User: How can a nanobody grip a site that mixes acidic and basic side chains with small hydrophobic patches and exposed backbone? The target is DNA primase DnaG from Nanoarchaeum equitans.

Target: MAKFAPVQYKYIIKAEFEIDGIVDREDIIGAIFGQTEGLLGMELDLRELQKQGKLGRIEVEYKRVGNKTIGTITIPTSLKAVETSLIAAAIETVDRVGPAKARFRVKEIVDVRSSKREYIRNRAKELFVQLLSKTAPDIEELRRELEEAYYSKQLIEYGEEKLPAGPLVEKSDEIILVEGRADVVNLVKHGILNVLGMNGINIPKSVVELSKRKKVTLFIDGDRGGELVLRNLLAAGADIDYVAVAPPGREVEELTNKEILKALKSKIPLEQYIKNLRISINNDENKEKYKELLSKVFDTKKAIVFDEQFNIIDEKPLEEIDKLPSAYGIAIDKILDNETYAKIKGKYQLILALDSNVNAQERVITLKDIQ

Starting binder: EVQLVESGGGVVQPGGSLRLSCAASGFSFSSYYLYWYRQAAGIERELIASISRGGETNYVDSVKGRFTISRDNSENTMYLQMNSLRAEDTGLYYCAAKSYTYDKNPQLYEYWGQGTLVTVSS

Here is the predicted structure of the unmutated complex.
């Protein structure tokens, strides 16, 4: 017997059944456990859930009508709505009790703790039983699909751009700003409801306006793309107060609850984040070489390619940049844009430019980075 | 070897009584639902009585109150006590045992006897 402390039940599954024969009560209960075993994986196995106190005792009421057994079952659960709905759907797959054919149908899932009408209505609409009875899937993949659909519907649209947002974005004095919709969904899933997303590299006017009246924490991926988002926000005039950064190499949309909370707790003032970026460049032993090469190309309308010792190999006007040979690096007298990057992509390991509008795969160092 | 063997059939006058037995060998009745079926000439075999593993019984209306099904798991035997017999009770009486497993290879196990003849004639 499991020694877990019982928890308060949240939902009650009520199902009807019709059995083509006279059967014992214990065989009705045995069929429910036996025919759902392994169907929902270990985490939602009914015997395991009952041992853990997350599933109550199955209560059965029935009567005999001719050679049939007709009745109802009641199953209390302390699980969340999604898991309760999966279990309810699995019960509808029970098609035998003892030697007799059987049909089970979930009539309702009752919210035990809520007397609030709107909460009960929302959960009743989410009877997933019909959808799950038609699916023979990887249960972990199905669980993710149901969670995505559920949390996506809790998002609101913000501003004229109809930006993805959590439901508390307008009511909160503090906003968490993320790059896109997938990031918003992940944060809302983990209980962060004052979140606002953007449309990638285009900075919405509504974001800039909101940043001037609320405290904003920018939550960015742990790579170079996150730095580009910050630069674009600042160029657009947004008032960013703090920066939170996902772990190195991780994206905000993929973070666990623990990683999200840790990153948000470790947020730093914008000024300090910018200072940390400048310190990283200042510790590069080749910084003076970058300055020298950029100074040589500045206001010349040319590009210069150089070797690993920073010796100049070739030099051409910017119009002929595609004619320069591959080398260790290139310095250009312009802002690195998509057109220019397309002509030099993959030819160099290091790009020195006046500024950058591109998330390049190569290392990019700009005049601002050297100061 | 798995077998069900009925016995106790015979010729009886209307209003008389017979007791049918069904004995199992090669398996135990204790995990099985047990049944009596009847087949009259020219008619499909019909279920007339059933008894669950826990002893719950059911009867078709035409025999209710006159027939009694019982089981003795220790003797691996099922019985049908037939009282107040009528001419329409004439037929071949079969026993059956059925069980369903829910494990990794779910399946219905069912065994049938060969039948025992009951004739009710004046």
């Amino acid at each position: 017997m499991a020694k877990f402390a019982p928890v308060q039940y949240k939902y009650i599954i009520k199902a009807e059944f019709e059995i083509d024969g006279i059967v014992d009560r214990e065989d009705i209960i045995g069929a429910i456990f036996g025919q759902t075993e392994g169907l929902l994986g270990m985490e939602l196995d009914l015997r395991e859930l009952q041992k853990q106190g997350k599933l109550g005792r199955i209560e059965v009421e029935y009567k005999r009508v001719g050679n049939k057994t007709i009745g109802t079952i009641t199953i209390p659960t302390s699980l969340k709505a999604v898991e309760t709905s999966l279990i309810a759907a699995a019960i509808e797959t029970v098609d035998r009790v003892g030697p007799a054919k059987a049909r089970f149908r979930v009539k309702e899932i009752v919210d035990v703790r809520s007397s609030k009408r709107e909460y009960i209505r929302n959960r009743a609409k989410e009877l997933f039983v019909q959808l799950l009875s038609k699916t023979a899937p990887d249960i972990e993949e199905l669980r993710r699909e149901l969670e995505e659909a559920y949390y996506s519907k809790q998002l609101i649209e913000y501003g004229e751009e109809k930006l993805p947002a959590g439901p508390l974005v307008e009511k909160s004095d503090e906003i968490i700003l993320v790059e896109g919709r997938a990031d918003v969904v992940n944060l809302v899933k983990h209980g962060i409801l004052n979140v606002l997303g953007m449309n990638g590299i285009n900075i919405p006017k509504s974001v800039v306006e909101l940043s001037k009246r609320k405290k904003v924490t920018l939550f960015i991926d742990g790579d170079r793309g996150g730095e580009l988002v910050l630069r674009n926000l600042l160029a657009a005039g947004a008032d960013i107060d703090y920066v939170a950064v996902a772990p190195p190499g991780r994206e905000v949309e993929e973070l666990t609850n623990k990683e999200i909370l840790k990153a948000l707790k470790s947020k730093i003032p914008l000024e300090q984040y910018i200072k940390n970026l400048r310190i990283s460049i200042n510790n590069d032993e080749n910084k003076e070489k970058y300055k020298e090469l950029l100074s040589k190309v500045f206001d010349t309308k040319k590009a210069i390619v150089f070797d690993e010792q920073f010796n100049i190999i070739d030099e051409k006007p910017l119009e002929e940049i595609d004619k320069l040979p591959s080398a260790y690096g290139i310095a250009i007298d312009k802002i690195l844009d998509n057109e220019t990057y397309a002509k030099i992509k993959g030819k160099y390991q290091l790009i020195l430019a006046l500024d950058s509008n591109v998330n390049a795969q190569e290392r990019v160092i700009t005049l601002k980075d050297i100061q | 070897e798995v077998q069900l063997v009925e016995s106790g059939g015979g010729v009886v006058q209307p209003g008389g009584s017979l007791r049918l037995s069904c004995a199992a060998s090669g398996f135990s009745f204790s995990s099985y639902y047990l049944y009596w079926y009847r087949q009259a000439a020219g008619i499909e075999r019909e279920l007339i009585a059933s008894i669950s593993r826990g002893g719950e019984t059911n009867y078709v209306d035409s025999v209710k109150g006159r027939f009694t099904i019982s089981r003795d798991n220790s003797e691996n035997t099922m019985y049908l006590q037939m009282n107040s017999l009528r001419a329409e009770d004439t037929g071949l009486y079969y026993c059956a045992a059925k069980s369903y497993t829910y494990d990794k290879n779910p399946q219905l196990y069912e065994y049938w006897g060969q039948g025992t003849l009951v004739t009710v004639s004046s």

Advisor: It must pair polar groups while covering nonpolar ones. All structures and binding outcomes here are computational estimates, and none has been measured. Numbering runs sequentially along each chain, without an antibody scheme.

Initially, binder Tyr33, Ser52, Arg53 and Gly54 hydrogen-bond to target Asp24, while Tyr33 and Arg53 also engage Asp27. Binder Glu56 pairs with target Arg64. In CDR3, Lys98, Tyr100, Tyr102 and Leu108 meet the target's Arg96–Pro99 loop, with Tyr102 also lying against a helix.

User: What do Arg53Tyr and Leu108Ile do?

Advisor: Computed binding drops sharply, so the start remains the working design. Binder Arg53 originally forms a salt bridge with target Asp27, and Leu108 rests on target Pro99. The new binder cannot be placed reliably. Losing the charge pair is a plausible cause, but the substitutions are not separated.

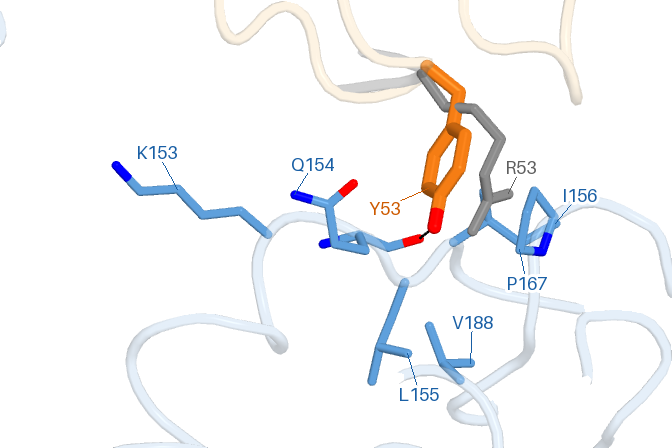
Arg53Tyr, with the old binder overlaid on the new pose, shows the old side chain in gray, the new in orange, and target residues including Lys153, Gln154 and Leu155 in blue. These views use one predicted model apiece and draw its polar contacts as dashes; only those that persist from model to model count as bonds in the text.

User: How about Asp103Gly with Leu108Trp?

Advisor: That design is inferior by the score and is dropped. Binder Trp108 reaches target Arg96 as well as Pro99, Gly103 grazes target Gly34 and Glu37, and Tyr102 gains target Gly30. These added contacts do not explain the decline.

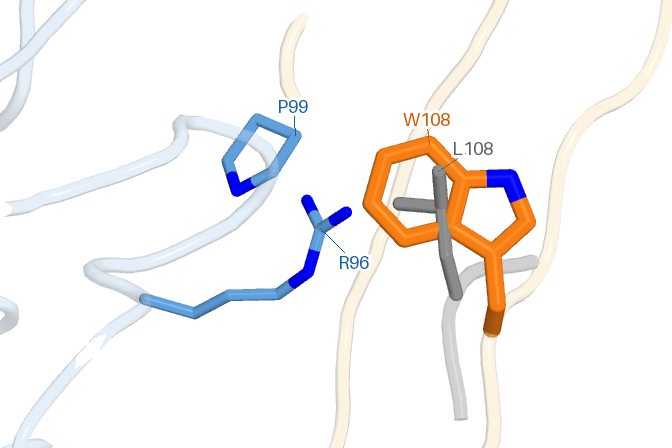
Leu108Trp is shown with target Arg96 and Pro99.

User: And Asp103Gly with Ser50Met?

Advisor: Computed binding goes up slightly, and both enter the working design. In CDR2, Ser50 only brushes target Ile22, whereas methionine settles against it, a sensible nonpolar pairing. Binder position 103 has no stable contact either way, though it may share the credit.

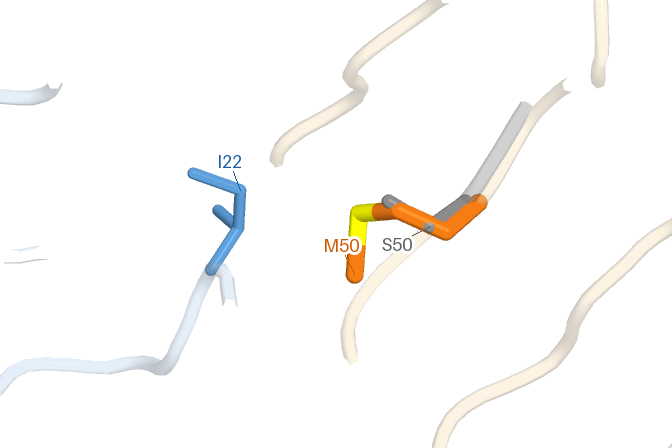
Ser50Met is shown with target Ile22.

User: What happens with Met50Ala?

Advisor: Computed binding holds about level, and Met50 stays. Alanine still contacts target Ile22, and binder Asn58 gains contact with target Arg64. A long side chain seems unnecessary here.

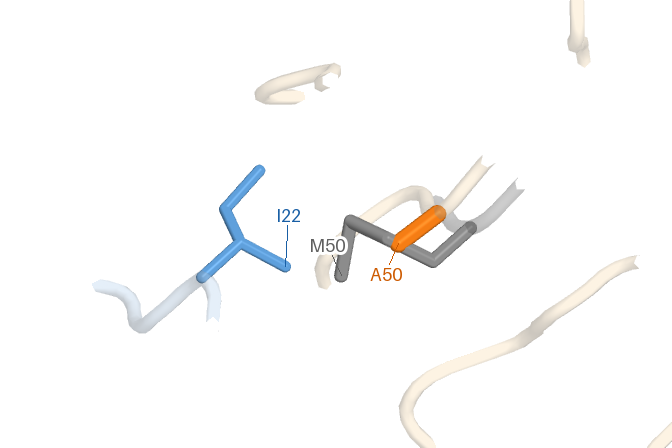
Met50Ala appears beside target Ile22.

User: And Met50Tyr?

Advisor: Computed binding goes down, so methionine remains. Tyrosine keeps the contact with target Ile22 and adds a hydrogen bond to its backbone, but the binder shifts. In these surroundings, accommodating the ring may cost more than the bond returns.

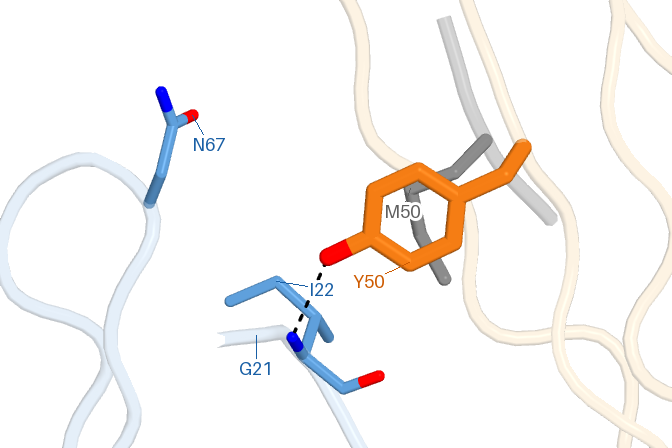
Met50Tyr is drawn with target Gly21, Ile22 and Asn67.

User: What about Tyr32Asn with Met50Ser?

Advisor: The pair is slightly inferior by the score and is not kept. Position 32, in CDR1, has no consistent target contact before or after. Serine merely skims target Ile22 and Asn67, so reduced nonpolar contact may matter, although an indirect effect of Asn32 is possible.

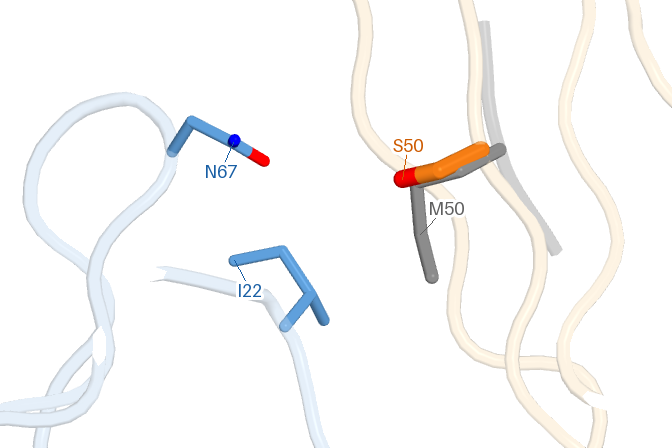
Met50Ser is shown with target Ile22 and Asn67.

User: What comes of Ser28Thr, Ser52Thr and Gly54Ser?

Advisor: Computed binding goes up, and all three carry forward. In CDR2, Thr52 preserves the hydrogen bond to target Asp24 and, with its extra methyl group, fits against Ile22, Val23 and Asp24. Binder Ser54 retains glycine's backbone bond to Asp24 and adds another hydrogen bond. Position 28 in CDR1 makes no lasting contact. Hydroxyl donors suit a carboxylate, which probably explains the gain, though no substitution is isolated.

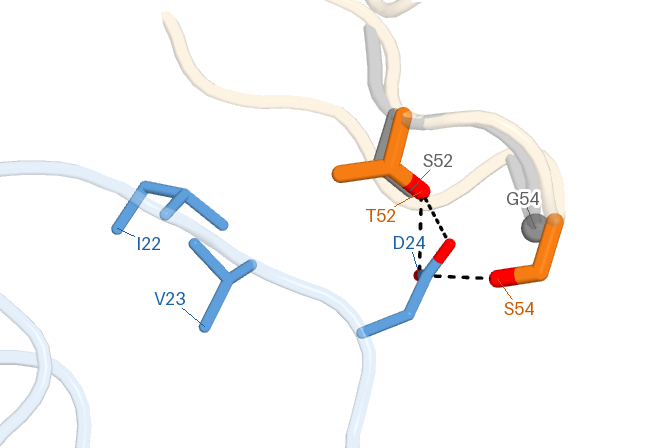
Ser52Thr and Gly54Ser appear with target Ile22, Val23 and Asp24.

User: How do Tyr33Arg, Ser54Lys, Tyr100Met and Tyr102Leu fare?

Advisor: They are far inferior by the score, and none is kept. In the working design, Tyr33 touches target Val23, Asp27 and Pro99, and Ser54 bonds to target Asp24. Tyr100 covers target Arg96 and Gly98, while Tyr102 lies on target Ala31, Gly34 and Gln35 and bonds to the Gly98 backbone. Afterward, no dependable arrangement emerges. Removing three rings and a serine hydroxyl probably dismantles too much, but the blame cannot be divided.

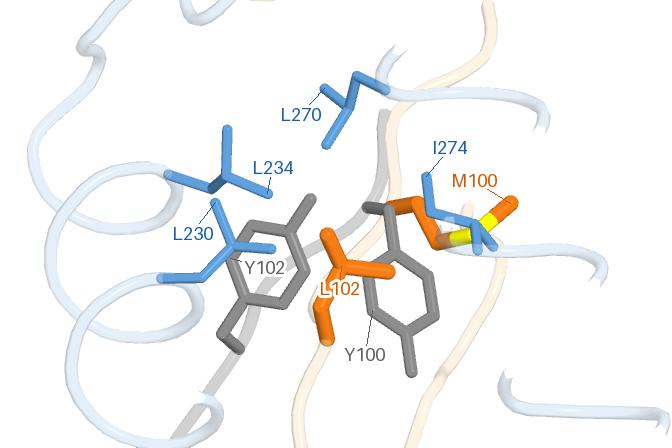
Tyr102Leu and Tyr100Met are shown with target Leu230, Leu234, Leu270 and Ile274, with the old binder overlaid on the new pose.

User: What about Leu34Met, Met50Ser, Asn58Tyr and Asn105Tyr?

Advisor: Slightly superior by the score, this becomes the working design. In CDR2, Asn58 touches target Ile22 and bonds to the Gly66 backbone, whereas Tyr58 spreads across Ile22, Gly66 and Asn67. Ser50 gives up methionine's Ile22 contact, and binder positions 34 and 105 have no stable partners. The broad ring may compensate for the smaller residue at 50, though the four substitutions share the result.

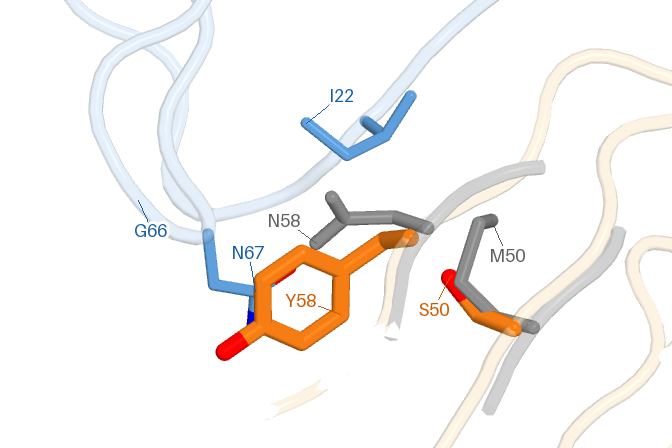
Asn58Tyr and Met50Ser are drawn with target Ile22, Gly66 and Asn67.

User: What does Leu108Glu do?

Advisor: Computed binding is essentially unchanged, and leucine stays. Glutamate trades contact with target Pro99 for a salt bridge to Arg96. Binder Tyr102 also gains Arg96, while Tyr100 loses target Gly98. The exchanges seem to cancel, perhaps because pairing charges means stripping away their water.

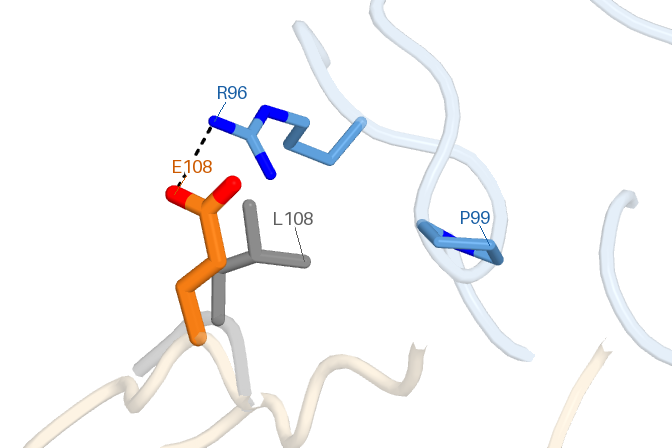
Leu108Glu appears with target Arg96 and Pro99.

User: And Lys104Asp with Tyr105Asn?

Advisor: Computed binding dips slightly, so neither is adopted. These CDR3 positions lack persistent target contacts in both designs. The charge at 104 reverses, but the contacts offer no explanation.

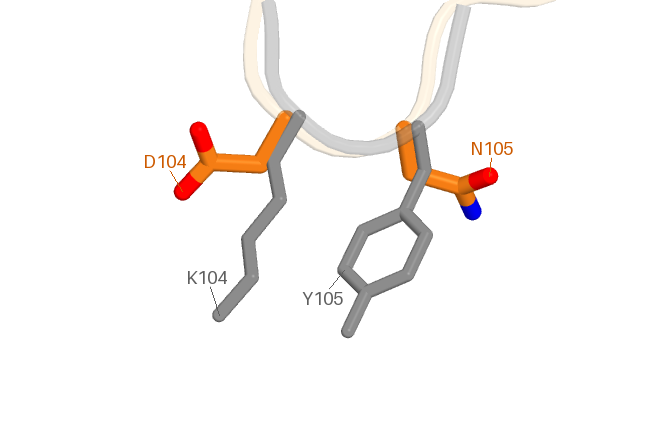
Lys104Asp and Tyr105Asn are shown with no target residue near enough to draw.

User: How about Met34Leu, Ser50Tyr and Tyr105Asn?

Advisor: By the score it is roughly a tie, and the working design stands. Unlike serine, Tyr50 contacts target Ile22 and Asn67, hydrogen-bonding to Asn67 and the Ile22 backbone. Binder positions 34 and 105 remain unengaged. Tyrosine appears tolerated in this combination, so its effect probably depends on context.

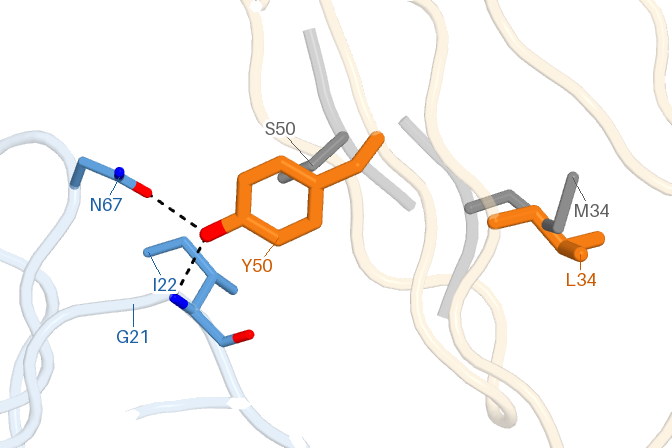
Ser50Tyr and Met34Leu are drawn with target Gly21, Ile22 and Asn67.

User: What follows from Tyr105Asn, Pro106Thr and Gln107Thr?

Advisor: Computed binding falls, and the design is set aside. None of the replaced CDR3 residues holds the target consistently. Thr106 now grazes target Arg96, binder Tyr100 bonds to Arg96 and touches Pro99, and Tyr102 reaches target Gly30. Those gains leave the decline unexplained, though losing proline may loosen the loop.

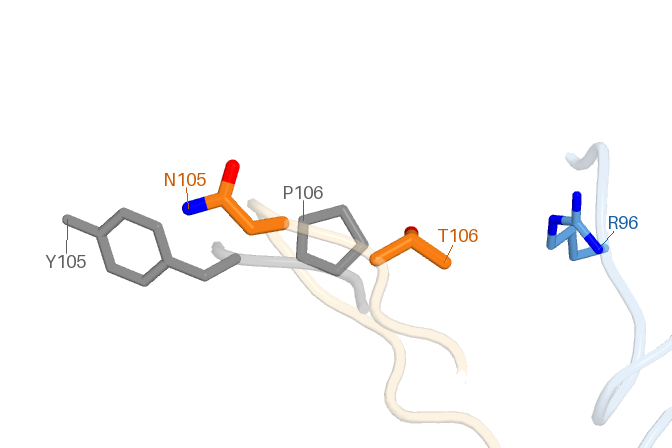
Pro106Thr and Tyr105Asn appear with target Arg96.

User: And Leu108Glu with Glu110Asp?

Advisor: Computed binding hardly moves, so neither carries forward. Glu108 again swaps target Pro99 for a salt bridge with Arg96, which binder Tyr102 also touches. Neither acid at binder position 110 finds a steady partner.

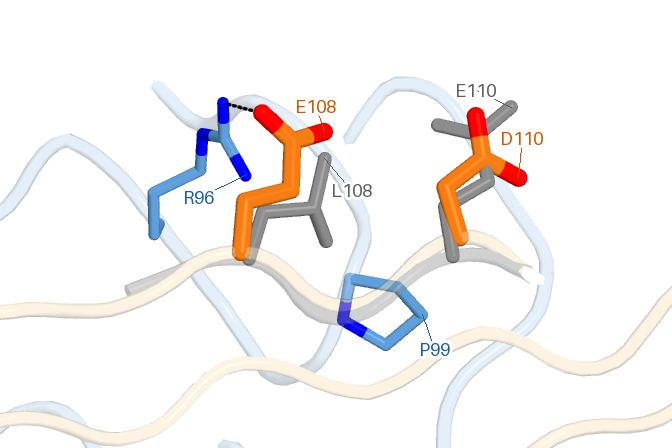
Leu108Glu and Glu110Asp are shown with target Arg96 and Pro99.

User: Which design is best overall?

Advisor: The one carrying Ser28Thr, Leu34Met, Ser52Thr, Gly54Ser, Asn58Tyr, Asp103Gly and Asn105Tyr. It is far superior to the start by the score, and its interface is confidently predicted.

Final binder: EVQLVESGGGVVQPGGSLRLSCAASGFTFSSYYMYWYRQAAGIERELIASITRSGETYYVDSVKGRFTISRDNSENTMYLQMNSLRAEDTGLYYCAAKSYTYGKYPQLYEYWGQGTLVTVSS

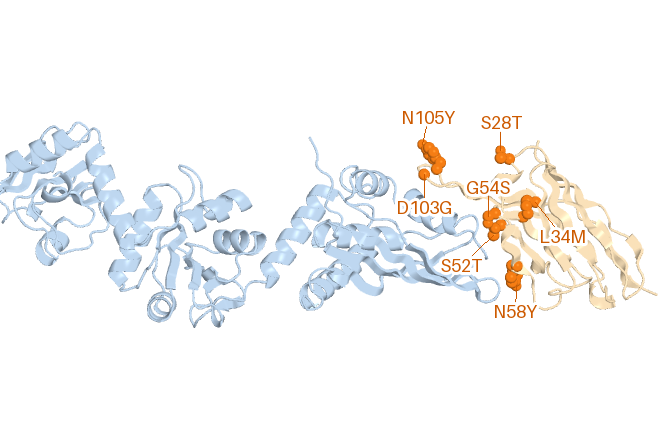
The whole final complex shows the target in pale blue and the binder in pale orange, with side chains that differ from the start as orange spheres.

User: What does this target want from a binder?

Advisor: The predictions favor small hydroxyl-bearing residues, Thr52 and Ser54, around target Asp24, with Tyr33 and Arg53 engaging both Asp24 and Asp27. They favor an acid at binder 56 opposite target Arg64, and an aromatic ring at 58 across target Ile22, Gly66 and Asn67. In CDR3, the favored design keeps Tyr100 and Tyr102 against the target's loop and helix, and Lys98 and Leu108 on target Pro99.

Binder position 108 also accepts glutamate, while the preference at 50 seems to depend on its surroundings. The predictions disfavor combinations that remove Arg53, the interface tyrosines or Pro106, or that introduce Trp108, and extra contacts alone do not ensure higher computed binding.